User: Which surface does this nanobody cover on cobalt-precorrin-2 C(20)-methyltransferase from Bacillota?

Target: MGKLYGIGVGSGDSDLLTIRAVRTLEKLDVLYTPQAKKGGESTAMGIVSDYLREDLIVKERHFPMNYNDDEKIEAWDMISREIEIDVKEGLHVGFITLGDPMVYSTYVYLLERLINKIEIETIPGISSFINISSSNNFPLVMDRESLAVVSCTDKFDRLSYYVDDFDCLVLMKVYKNFKDVVDLIVKKELSKNAIMVSNSSMENEIVYEDISEALKLEKVPYFSTILINKKWKRK

Starting nanobody: QWQLVESGGGLVQAGGSLRLSCTASGFTFKDYLAGWYRQTAGNEREWVAFITNRKSTNYADSVKGRFTISRDNAKNTVYLQMNSLKPEDTAVYYCAALGLRSTKVSWGQGTPVTVSS

The two are predicted to dock like this:
């Protein structure tokens, strides 16, 4: 019988692929990938392209991001049934995702539908915030310290409580509210404890070591992440 | 303007057969995943059968061996051949389709099937 492989591909550079991810990619018969943006490859596809077999079947699908709509649930149901057929026909089927499949990835929608129906192997990847932490020598937590990883796309109004309650914060996808987020950090006197990185490990990466300078910007890219460590000050 | 239209439902005695058809207008099935679902009063819609754009199929356990889904892309039609029908197969049957580049499943209006004991 075949297998579904949920494959984390890291956050930008192909040398951030794990050896296990590369070995898995090389044995795939079918790869499910997000539909390319206008005239281009998806970011995940660009990371892995050198490791794919020439005879690999690529199935581009539009994967719904907003899961709270009945029509999008039905679409995930049908895509999951297609994958089930491929696996039961003996194929090795891949689903690639940026970062890690267990951290804010739509892979979980496939996992919940298929975990009791087919064999599944999930391949970890380097989450963007881990890569940002390492690349900038910005530690996260140790000892008794606590970490919160928060997606900022929807629920900014609770952010002040998270900042108060946790020793370290990873604020992902801050692009919609980035000025309000930066203002909050400045008001809490944490500017020297924070860093923002846009498009980490991509060609257009930008690092803001002085996060107050982001207040001068009109907008920031979709892949913008802020790290805050209350016990780690620059200068 | 595009839509899915089911036909072929009706009344049949237990042990009998029916063939349901689902014809698309305004779009072409060859680039769609398709399936049949059914619903009884007061219950959630239940998946019955599924067919890929490349004609691979899968079935719910309750109908496996009795029902066959197929497609004729030249006629823009998906079929459900239902054999050895049981009273518990009584439901409204719905055709569904998902474009390979779409997030939205398209639904037909449904065709009622009644299996008498």
């Amino acid at each position: 019988m075949g297998k579904l492989y949920g494959i984390g591909v890291g956050s930008g550079d192909s040398d951030l692929l794990t050896i296990r991810a590369v070995r898995t990619l090389e044995k795939l018969d079918v790869l499910y990938t997000p539909q390319a943006k206008k005239g281009g490859e998806s970011t995940a596809m660009g990371i892995v392209s050198d490791y794919l077999r020439e005879d690999l079947i690529v199935k581009e699908r539009h994967f719904p991001m907003n899961y709270n709509d009945d029509e999008k649930i039905e679409a995930w149901d049908m895509i999951s049934r297609e994958i089930e057929i491929d696996v039961k026909e003996g194929l090795h089927v891949g689903f690639i995702t940026l970062g890690d499949p267990m951290v804010y990835s739509t892979y979980v929608y496939l996992l919940e539908r298929l975990i009791n129906k087919i064999e599944i192997e999930t391949i970890p990847g380097i989450s963007s915030f881990i890569n940002i932490s390492s690349s900038n020598n910005f530690p996260l937590v140790m000892d008794r310290e606590s970490l919160a990883v928060v997606s900022c796309t929807d629920k900014f109004d609770r952010l002040s409580y998270y900042v108060d309650d946790f020793d370290c914060l990873v604020l992902m996808k801050v692009y919609k509210n980035f000025k309000d987020v930066v203002d909050l950090i400045v008001k809490k006197e944490l500017s020297k404890n924070a860093i923002m990185v846009s498009n980490s490990s991509m060609e257009n990466e930008i690092v803001y070591e002085d996060i107050s300078e982001a207040l001068k910007l009109e907008k920031v890219p979709y892949f913008s992440t802020i790290l805050i460590n209350k016990k780690w000050k620059r200068k | 303007q595009w839509q899915l239209v089911e036909s072929g439902g009706g009344l049949v005695q237990a042990g009998g057969s029916l063939r349901l058809s689902c014809t698309a207008s305004g779009f072409t099935f060859k680039d769609y995943l398709a399936g049949w679902y059914r619903q009884t009063a007061g219950n959630e819609r239940e998946w019955v059968a599924f067919i890929t754009n490349r004609k691979s199929t899968n079935y719910a356990d309750s109908v496996k061996g009795r029902f066959t889904i197929s497609r004729d892309n030249a006629k823009n039609t998906v079929y459900l051949q239902m054999n050895s029908l049981k009273p518990e197969d009584t439901a409204v049957y719905y055709c569904a389709a998902l474009g390979l580049r779409s997030t939205k499943v398209s639904w037909g209006q449904g065709t009622p099937v009644t299996v008498s004991s």

Model: It covers mainly a helical face running from target Glu71 to Glu89, where nonpolar Ala75, Met78 and Ile85 lie among charged residues. Its CDR3 also reaches target Arg61 on a strand and His62 in a loop. Numbering is sequential along each chain, with no antibody scheme applied. All structures and outcomes here are computed predictions, not laboratory measurements.

User: What does K104N/V105R do in the first round?

Model: It ranks far lower than the start, which remains the working design. In CDR3, Lys104 forms a salt bridge with target Glu71, and Val105 rests against target Glu74, Ala75 and Met78. The variant cannot be placed reliably, so lost charge pairing and crowding by arginine are only possible explanations.

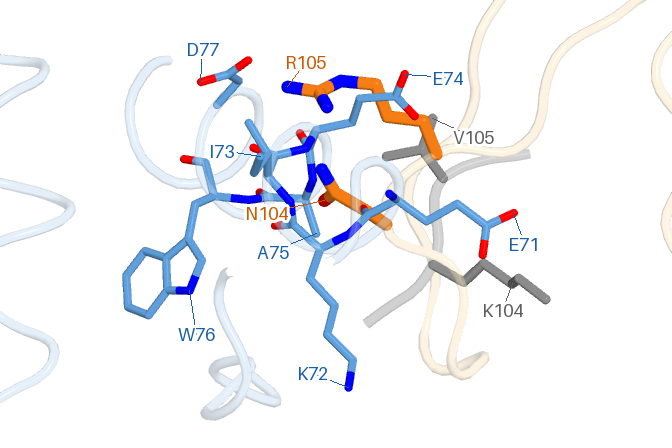
K104N/V105R is laid onto the earlier pose, with old side chains gray, new ones orange, and target residues including Glu71, Glu74 and Ala75 blue. Dashes in these pictures mark polar contacts in a single prediction; the text counts only contacts that most of the models share.

User: And V105L alone?

Model: That ranks lower, with no dependable binding position. Leucine keeps valine's nonpolar character but reaches farther, which suggests limited room against the target helix.

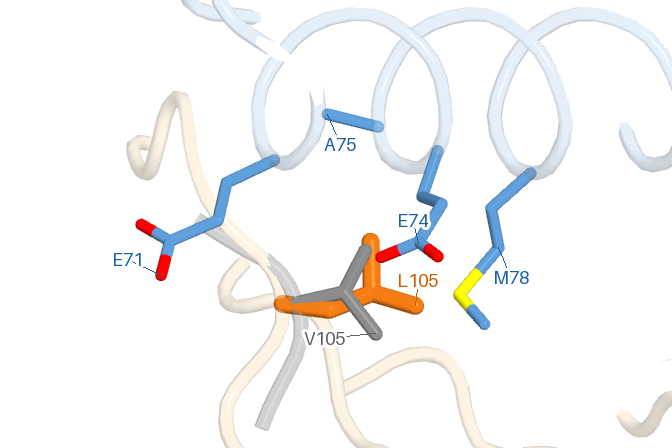
V105L is shown with target Glu71, Glu74, Ala75 and Met78.

User: How does N58L fare?

Model: It ranks far higher and becomes the working design. In CDR2, Asn58 meets only target Ile85, whereas leucine lies against Arg81, Glu84 and Ile85. It probably suits both the isoleucine and the carbon stems of the charged residues. Framework Tyr37 also gains contacts with target Met78 and Arg81, and binder Ser56 with target Ile85, although binder Lys104 loses its salt bridge to Glu71.

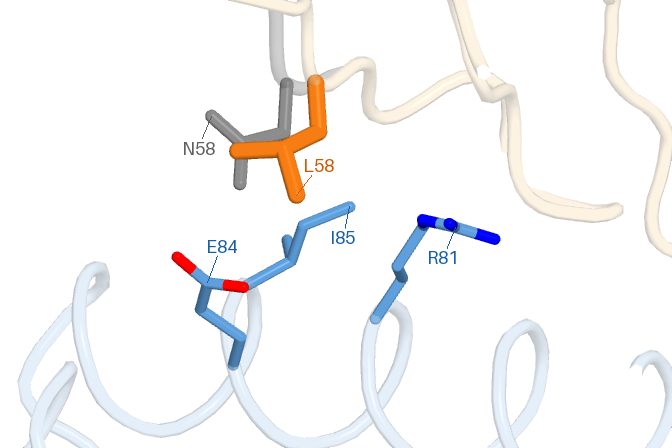
N58L is shown with target Arg81, Glu84 and Ile85.

User: What about T52M/L98W/V105N?

Model: The combination ranks far lower. CDR2's Thr52 only grazes the target, but CDR3's Leu98 sits against target Ala75, Met78 and Ile79, and its Val105 shares part of that patch. Tryptophan may be too large and asparagine too polar there, but the model finds no trustworthy arrangement, and the effects cannot be separated.

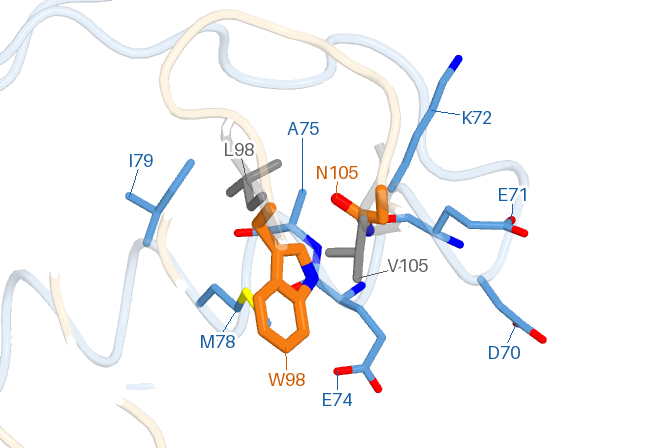
L98W/V105N is overlaid on the earlier pose near target Glu74, Ala75, Met78 and Ile79.

User: What happens with F50W/R54Y?

Model: This CDR2 pair ranks far lower, and its placement is uncertain. Binder Phe50 spans target Met78, Arg81, Glu82 and Ile85, so a larger ring might disturb a central fit. Replacing binder Arg54 removes a positive charge near target Lys59, but any relief from repulsion does not rescue the pair.

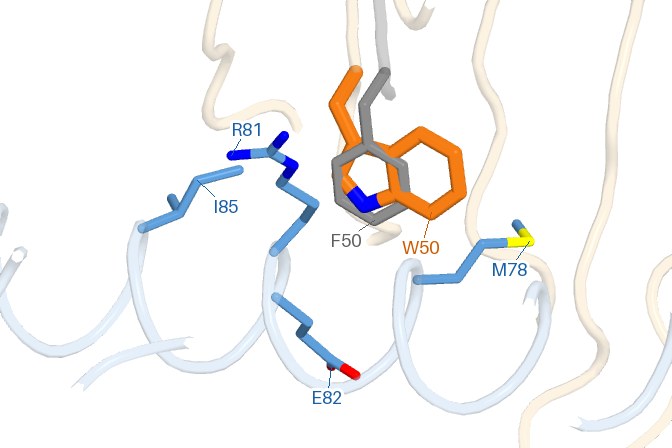
F50W is shown with target Met78, Arg81, Glu82 and Ile85.

User: And L33I/T57V?

Model: It ranks far lower. CDR1's residue 33 still contacts target Met78 and Glu82, and CDR2's residue 57 still skims target Ile85. Binder Tyr37 loses its contact with Met78, yet binder Arg54 gains salt bridges to target Asp86 and Glu89. These mixed changes do not explain so large a drop.

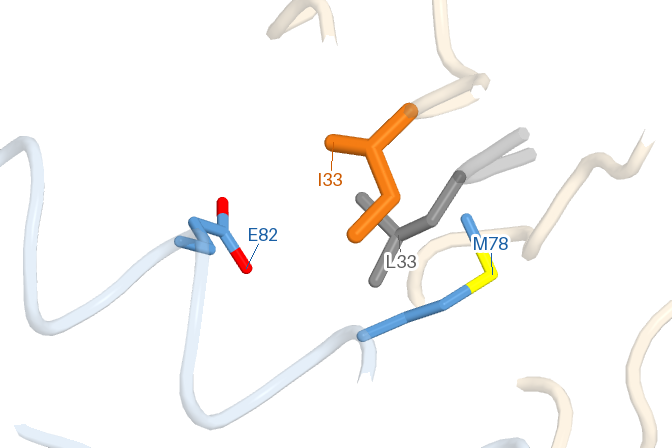
L33I appears beside target Met78 and Glu82.

User: What does S102Y do?

Model: The rank is about the same, so the substitution is not kept. Either side chain at this CDR3 position only brushes target His62, and the ring apparently finds nothing more to hold.

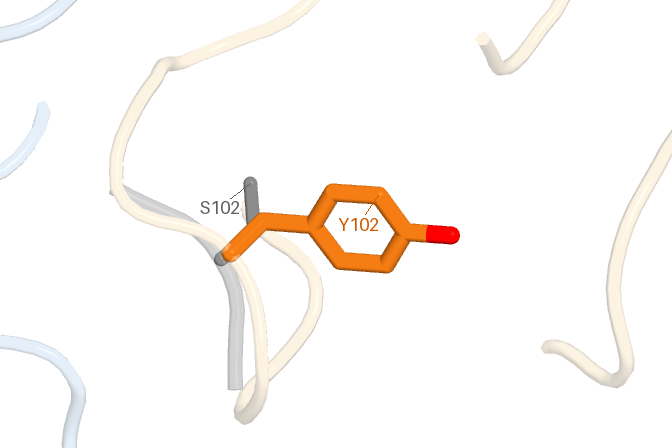
S102Y is shown with no target residue near enough to draw.

User: How about F50Y/L100A/S102T?

Model: That variant ranks far lower and has no reliable docked structure. Tyrosine adds a hydroxyl to the binder's central ring, which could be costly to bury, while alanine shortens the CDR3 side chain that leans on target Arg61. Binder residue 102 has little contact to lose, but this round isolates no cause.

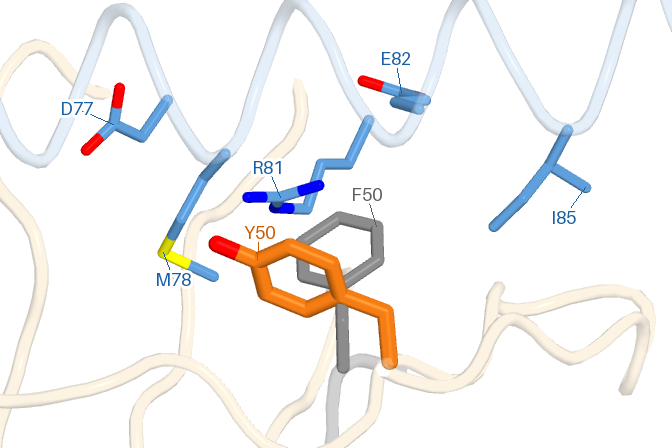
F50Y is shown with target Asp77, Met78, Arg81, Glu82 and Ile85.

User: What comes of L98S?

Model: A far lower rank. Binder Leu98 covers target Ala75, Met78 and Ile79, while serine scarcely reaches Met78. Binder Leu33 loses its contact with that methionine too. A small polar group seems a poor match for this greasy patch.

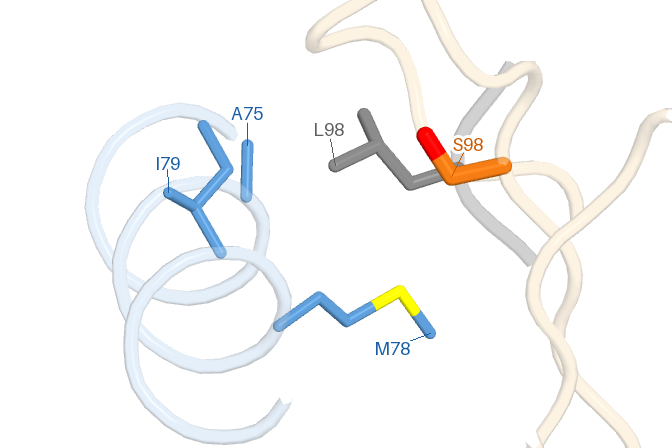
L98S appears with target Ala75, Met78 and Ile79.

User: And L98V?

Model: Valine also ranks far lower. It retains target Met78 but misses Ala75 and Ile79, and binder Leu33 again loses Met78. Being nonpolar is apparently not enough without leucine's reach.

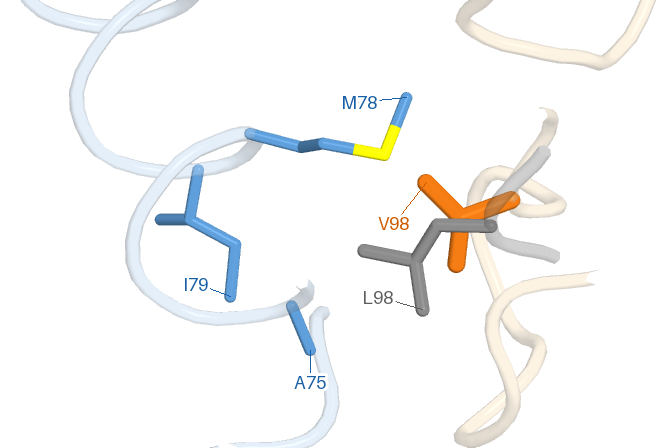
L98V appears with target Ala75, Met78 and Ile79.

User: Where does S56A/R101S land?

Model: It ranks higher, and both substitutions join N58L in the working design. CDR2's Ala56 stays against target Ile85 but gives up serine's hydrogen bond to Glu89. In CDR3, Arg101 has a salt bridge to target Glu60 and a backbone hydrogen bond to His62, whereas serine only grazes target Gln35 and His62. The contacts show losses, so they leave the gain unexplained.

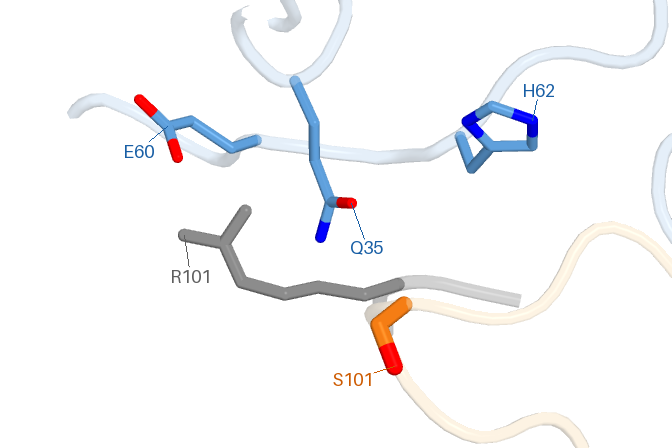
R101S is shown with target Gln35, Glu60 and His62.

User: What is the effect of T52R?

Model: The design ranks far lower. Where binder Thr52 hardly meets the helix, arginine lies against target Glu82 and pairs with Asp86. However, it also approaches the target's positive Lys59, and binder Tyr37 loses contact with target Met78. Repulsion or disturbed packing may outweigh the new salt bridge.

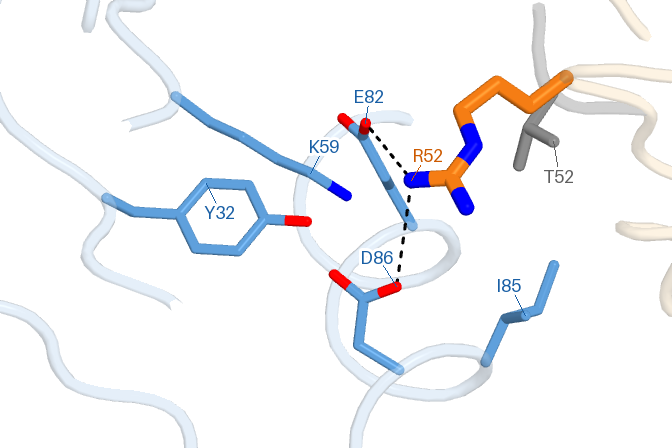
T52R is shown with target residues including Lys59, Glu82 and Asp86.

User: And A56S/S102T/T103G?

Model: This set ranks higher and is carried forward. Binder Ser56 regains its hydrogen bond to target Glu89, and binder Thr102 remains peripheral. In CDR3, Gly103 gives up threonine's packing against target His62, while nearby Val105 gains packing and a backbone hydrogen bond with target Glu71. Glycine's flexibility may let the loop settle there, though no substitution can be credited alone.

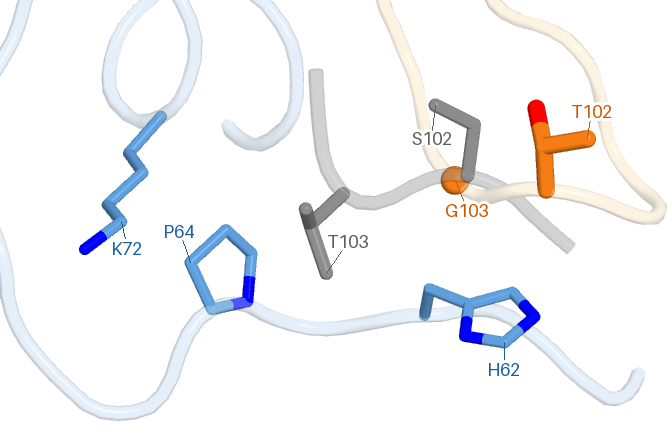
S102T/T103G appears with target His62, Pro64 and Lys72.

User: What does T102S change?

Model: The rank holds roughly level, and Thr102 stays. Both binder side chains make only glancing contact with target His62, suggesting that S102T contributes little to the preceding gain.

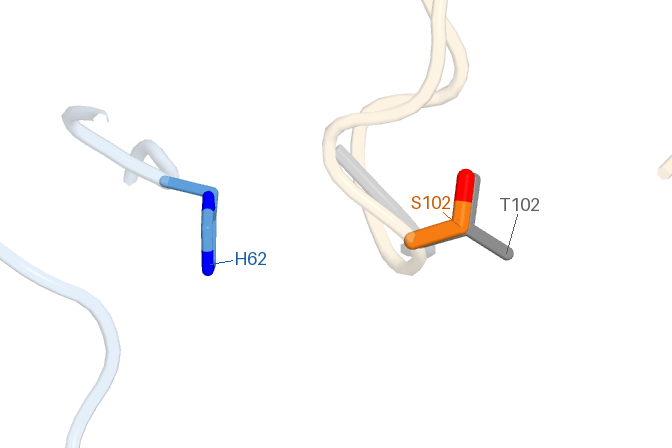
T102S is shown beside target His62.

User: How does A34G/G103T compare?

Model: It ranks lower. Binder Thr103 rests on target His62 again, but the hydrogen bonds from binder Val105 to target Glu71 and binder Ser56 to target Glu89 disappear. That fits a benefit from Gly103. However, CDR1's Gly34, which skims target Met78 where alanine has no steady contact, might also loosen the nanobody's fold.

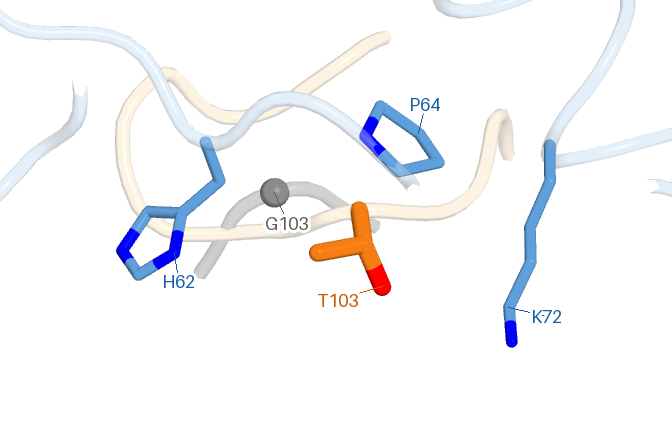
G103T appears with target His62, Pro64 and Lys72.

User: What about S56A alone?

Model: Its rank is essentially unchanged, so Ser56 stays. Alanine keeps the contact with target Ile85 and loses the hydrogen bond to Glu89, while binder Arg54 gains a salt bridge to target Asp86. The hydrogen bond seems dispensable, which points indirectly to R101S and T103G in the earlier combined gains.

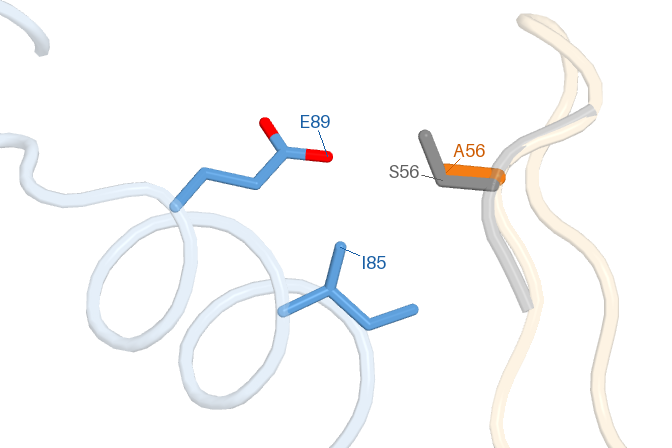
S56A is shown with target Ile85 and Glu89.

User: And N53K/A97D?

Model: The pair ranks far lower, with no convincing placement. CDR2's Asn53 lies at the fringe of target Glu82, and CDR3's Ala97 at the fringe of target Met78. Aspartate may be costly near that nonpolar patch, but such faint contacts do not settle the cause.

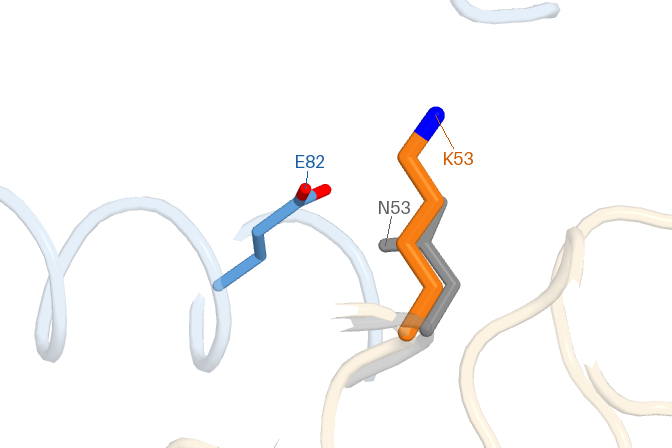
N53K is overlaid on the earlier pose beside target Glu82.

User: Which design ranks highest overall?

Model: The one carrying N58L/R101S/S102T/T103G, which ranks far higher than the start and has a confidently predicted interface.

Final nanobody: QWQLVESGGGLVQAGGSLRLSCTASGFTFKDYLAGWYRQTAGNEREWVAFITNRKSTLYADSVKGRFTISRDNAKNTVYLQMNSLKPEDTAVYYCAALGLSTGKVSWGQGTPVTVSS

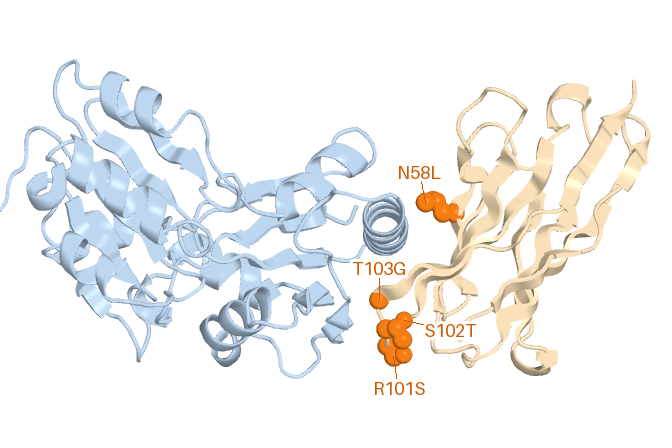
The whole final complex has the target in pale blue, the binder in pale orange, and side chains that differ from the start as orange spheres.

User: What does this target want from a binder?

Model: The predictions favor closely fitted nonpolar cover along its helix. Binder Leu58 covers target Arg81, Glu84 and Ile85, and binder Leu98 reaches across target Ala75, Met78 and Ile79. Single substitutions support both leucines, as well as compact valine over leucine at binder position 105. The binder's Phe50 and Leu33, with framework Tyr37, Trp47 and Trp107, complete this face, and its Leu100 meets target Arg61, though none is tested alone.

At the binder's edge, the predictions lean toward small residues, Ser101 and Gly103, on indirect evidence, while positions 56 and 102 tolerate the alternatives tried. They disfavor shortening Leu98, enlarging Val105 and placing arginine at position 52, and an added salt bridge is no assurance of stronger predicted binding.